# Fitting a helical minibinder to a methyltransferase surface

This site on a SAM-dependent methyltransferase from Bacillota mixes exposed aromatic rings with loops rich in lysine and aspartate. A binder has to cover the rings while accommodating both kinds of charge, and burying a charge without a partner is costly. All structures here are models, so every effect on binding is a prediction rather than a measurement.

Target sequence: MKLSKRLKAISDLINPNSKVIDVGSDHAFLDIYLNKYKNCQCLAIDKSKYCTETAIDNARKFEADIKAITNDGLNGITLNDEIIVISGMGTRNIIKILNFDLTNNLILSSHTNIDDLKNFLDKKGYYIYKELIIEDGKTYNIIYAKHKGGAQ

Starting binder, 92 residues: LIEQLEEILEKLDVEFDFLDNLSADLKDIIRELSNEEDDLIEELGDPNAPPVQEVVRDINSFLKIWKKVHDKMVPNQLAHMEVQKMYDRAKQ

The binder's first helix makes mostly polar contacts, including salt bridges to target Lys2, Asp26, Lys47 and Lys138. Its second lies across target Phe29, Tyr50, Thr54 and Phe62. Each mutant is compared with its parent, the best design so far.

## 1. Phe16 to His, Met73 to Arg

Predicted affinity falls. His16 hydrogen-bonds to the backbone of target Lys2 and Ser4 but gives up Phe16's contact with target Phe29. Arg73 still lies against that ring, which may prefer nonpolar neighbors. Binder Arg31 also loses its salt bridge to target Asp26.

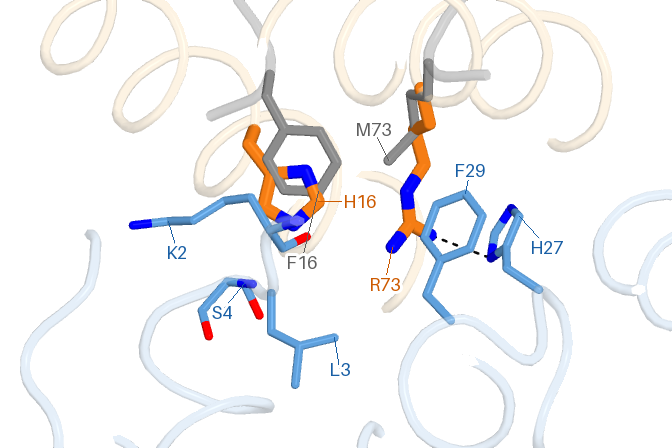
His16 and Arg73 near target Lys2, Ser4 and Phe29, with old side chains gray, new ones orange and target residues blue. Throughout, dashed lines are the polar contacts of just the one model drawn; the text counts only contacts that most of the models share.

## 2. Phe16 to Trp, Lys67 to Asp

The modelled interaction is essentially unchanged. Trp16 covers target Lys2 and Phe29 as the smaller ring did. Asp67 leaves target Thr54 but hydrogen-bonds to Tyr50, perhaps an even exchange. The parent stays.

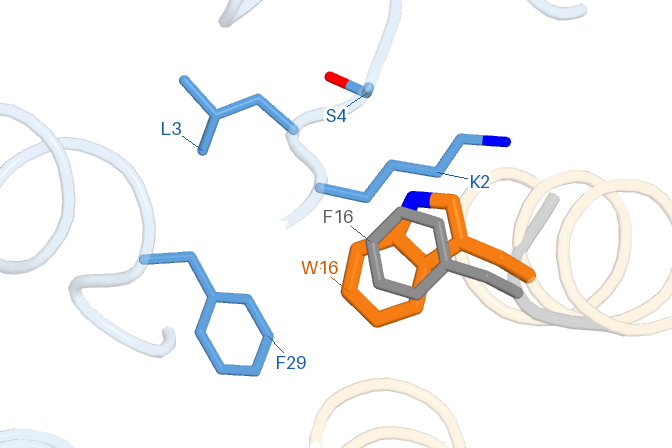
Phe16 to Trp, beside target Lys2 and Phe29.

## 3. Asp20 to Asn, Lys67 to Arg

There is no appreciable predicted gain or loss. Asp20 only grazes the target, whereas Asn20 hydrogen-bonds to its Asp136. Arg67 keeps target Tyr50 but loses Thr54. With both acidic and basic replacements tolerated, charge at position 67 seems to matter little.

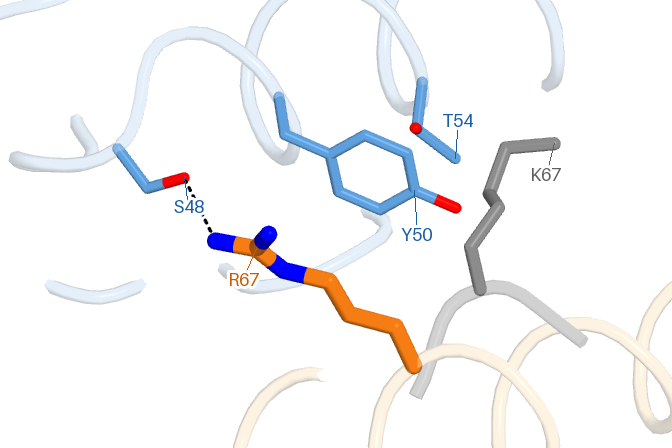
Lys67 to Arg, near target Tyr50 and Thr54.

## 4. Asp17 to His, Leu63 to Gln

This mutant is a poorer predicted binder. His17 gives up the salt bridge to target Lys2, and binder Phe16 slips off the same lysine. Gln63 still touches target Tyr50, though an amide may suit that ring less than leucine does.

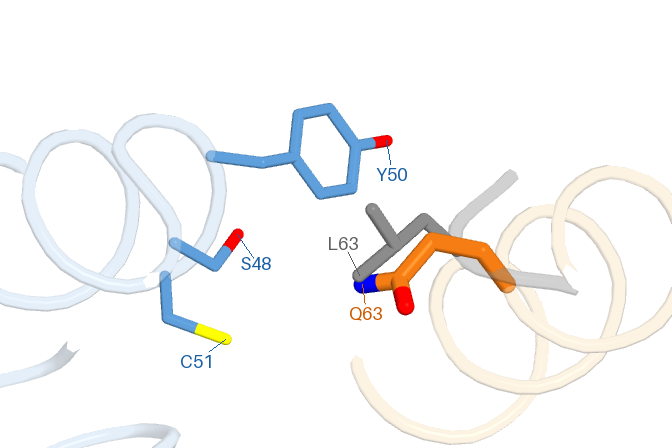
Leu63 to Gln, near target Tyr50 and Cys51.

## 5. Lys27 to Phe, Val74 to Met

Predicted affinity holds level. Phe27 trades the salt bridge to target Asp26 for packing against Asp26 and Cys51. Met74 reaches beyond target Phe62 to Phe29 and Lys61, but binder Leu78 loses Phe62, possibly offsetting the wider coverage.

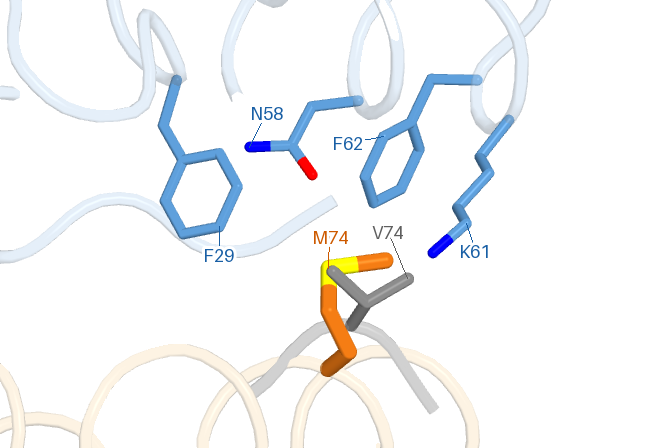
Val74 to Met, among target Phe29, Lys61 and Phe62.

## 6. Ala24 to Ile, Arg31 to Phe

The pair is computed to be about neutral. Ile24 reaches target Arg6 and Tyr140, where alanine had no lasting contact. Phe31 lies against target Met89 and Asn93 but forfeits arginine's bonds to Asp26 and the Gly88 backbone. New packing may compensate for the lost polar contacts.

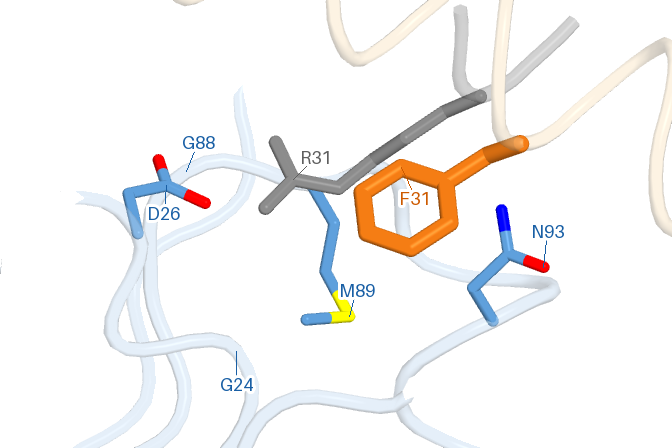
Arg31 to Phe, near target Asp26, Gly88, Met89 and Asn93.

## 7. Asp17 to Pro, Asp25 to Ser

The modelled interaction gets weaker. The substitutions remove salt bridges to target Lys2 and Lys138, respectively, and binder Asp28 lets go of Lys138 too. Proline, lacking a backbone NH, may also disturb the first helix.

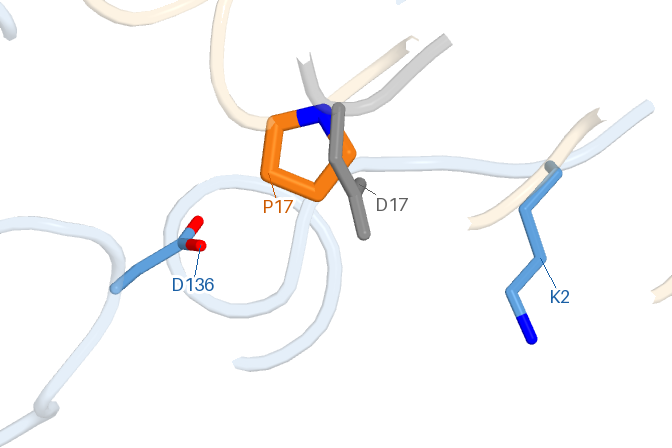
Asp17 to Pro, near target Lys2 and Asp136.

## 8. Arg31 to Lys, His70 to Tyr

The result is a predicted loss. Lys31 keeps the charge but not arginine's bonds to target Asp26 and Gly88. Tyr70 lies against target Asp26, His27 and Phe29, abandoning Thr54 and the hydrogen bond to Asn58. Either change could be responsible.

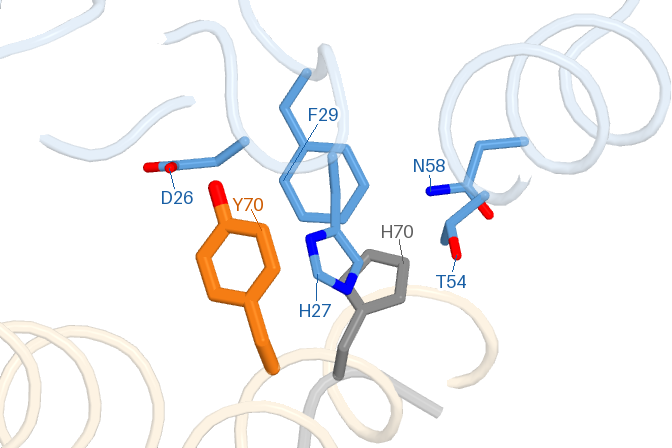
His70 to Tyr, among target His27, Phe29, Thr54 and Asn58.

## 9. Met73 to Trp, Leu78 to Ala

This combination is computed to be unfavorable. Trp73 finds no partner beyond target Phe29, which methionine already covered, and Ala78 is too short to reach target Phe62. Binder Phe16 also leaves Phe29, so poorer coverage of these rings is a plausible cause.

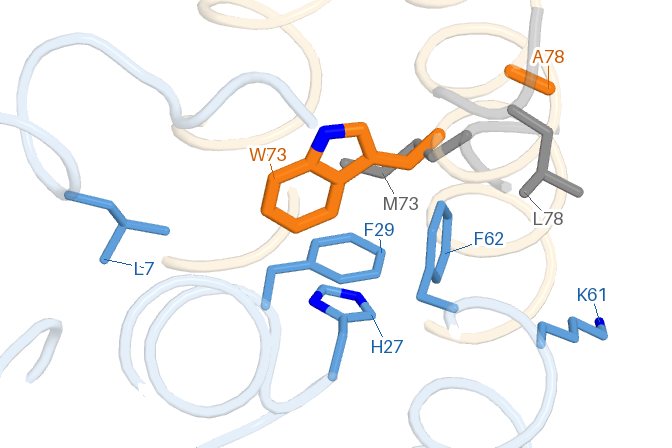
Met73 to Trp and Leu78 to Ala, near target Phe29 and Phe62.

## 10. Phe16 to Glu, Met73 to Gln

Predicted affinity falls steeply. Both original side chains rested on target Phe29, and neither polar replacement holds any target contact. The binder shifts, and its Asp13 and Asp17 lose their salt bridges to target Lys2. Stripping both nonpolar partners from Phe29 probably unseats this end of the interface.

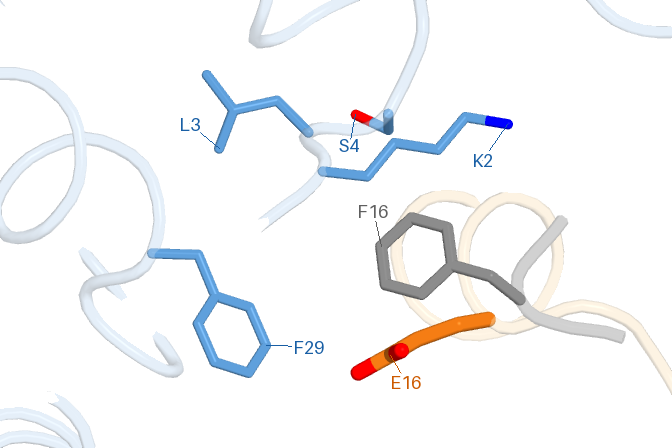
Phe16 to Glu, near target Lys2 and Phe29.

## 11. Asp17 to Ala, Leu63 to Trp

The mutant is a poorer predicted binder. Ala17 cannot pair with target Lys2, while Trp63 spreads from target Tyr50 onto Ser48 and Cys51. The extra packing may fail to repay the lost salt bridge, or the bulk may itself be unwelcome.

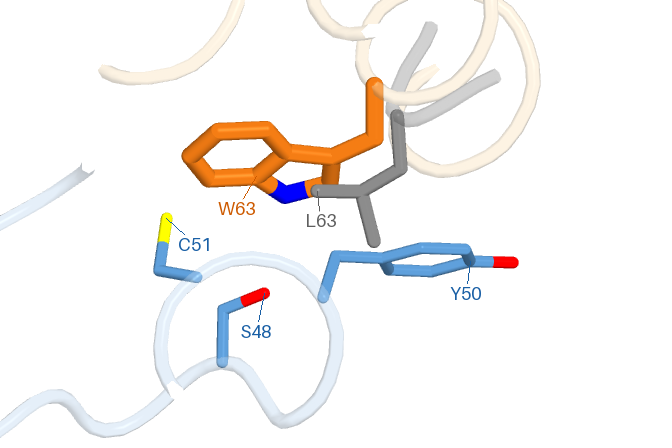
Leu63 to Trp, beside target Ser48, Tyr50 and Cys51.

## 12. Asn21 to His, Lys27 to Met

Predicted affinity rises sharply, and this mutant becomes the parent. Asn21 only brushed target Asp136; His21 hydrogen-bonds to it and packs against both it and Gly137. Met27 stays against target Asp26 without lysine's salt bridge, while binder Arg31 gains one to target Asp46.

A better grip on the Asp136 loop is a plausible cause, and methionine may be cheaper to bury than lysine, but their contributions cannot be separated. Binder Asn35 also bonds to target Asn93, though it did so in several poorer mutants too.

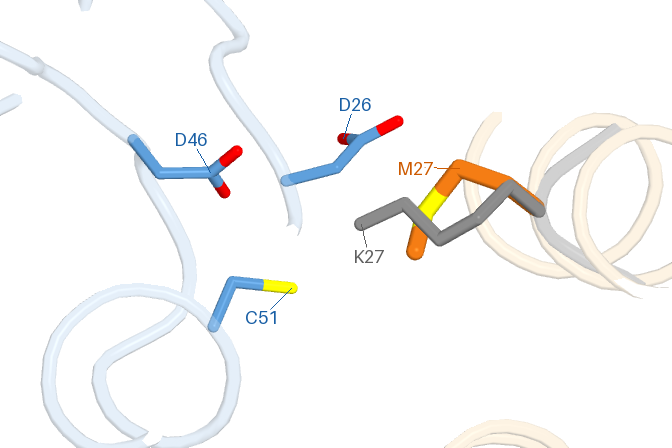
Lys27 to Met, near target Asp26, Asp46 and Cys51.

## 13. Asn35 to Glu, Trp66 to Phe

A large predicted loss follows. Glu35 drops the hydrogen bond to target Asn93. Trp66 spanned target Asp26, His27, Cys51 and Thr54, and the smaller Phe66 holds none of them. Binder Leu63 and Lys67 lose packing too, suggesting that the indole helps seat the second helix, although Glu35 may share the cost.

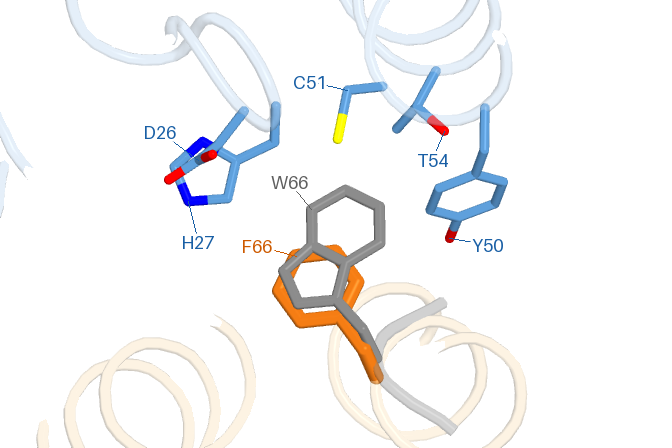
Trp66 to Phe, among target Asp26, His27, Cys51 and Thr54.

## 14. Phe16 to Thr, Asp28 to Glu

The modelled interaction barely changes. Thr16 keeps only target Ser4, losing Lys2, Leu3 and Phe29, and Glu28 loses aspartate's salt bridge to target Lys138. The contacts do not explain this tolerance, but in this parent a ring at position 16 appears dispensable. Neither substitution is kept.

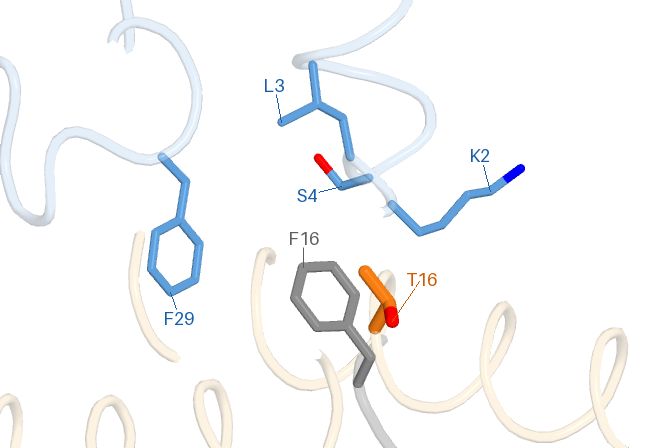
Phe16 to Thr, near target Lys2, Ser4 and Phe29.

## 15. His70 to Asn, Gln77 to Ile

The modelled interaction gets stronger, and both substitutions are kept. Asn70 withdraws from target His27 and Phe29 but preserves the Thr54 contact and Asn58 hydrogen bond that Tyr70 lacked. Ile77 gives up glutamine's hydrogen bond to the target Lys2 backbone and puts a nonpolar side chain against Phe29 and Phe62, plausibly a better match. The predicted gain comes even though binder Asp17 loses its salt bridge to Lys2.

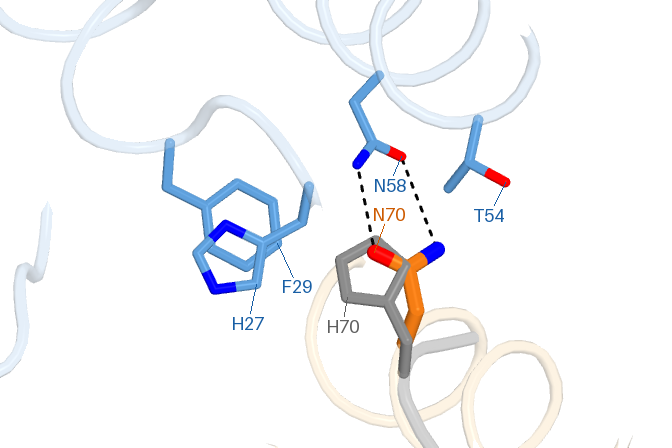
His70 to Asn, near target Thr54 and Asn58.

## What the target asks of a binder

The best design carries Asn21 to His, Lys27 to Met, His70 to Asn and Gln77 to Ile. It is a far better predicted binder than the start, and its interface is modelled with confidence.

Final binder: LIEQLEEILEKLDVEFDFLDHLSADLMDIIRELSNEEDDLIEELGDPNAPPVQEVVRDINSFLKIWKKVNDKMVPNILAHMEVQKMYDRAKQ

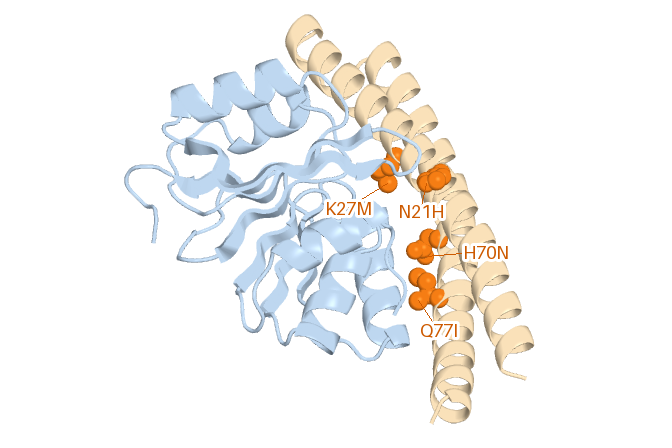
The final complex, with the target pale blue, the binder pale orange and the substituted side chains as orange spheres.

Since substitutions came in pairs, preferences at single positions remain inferences. On the second helix, the predictions favor Trp66 against target His27, Cys51 and Thr54, with Leu63 on Tyr50. They also favor nonpolar side chains at binder positions 73, 74, 77 and 78 over target Phe29 and Phe62, and a compact hydrogen-bonding residue at 70 for target Asn58.

On the first helix, they favor His21 at target Asp136 together with Met27 beside target Asp26. Binder Arg31 pairs with target Asp26 and Asp46, although phenylalanine is tolerated there alongside Ile24. Binder Asp25 and Asp28 meet target Lys138, and binder Asn35 meets target Asn93. Every mutant replacing binder Asp17 fares worse, yet its salt bridge is absent from the final model, so that bond alone seems inessential.

The models argue against shrinking Trp66 or Leu78, making positions 16 and 73 polar together, and adding bulk merely to touch more of the target.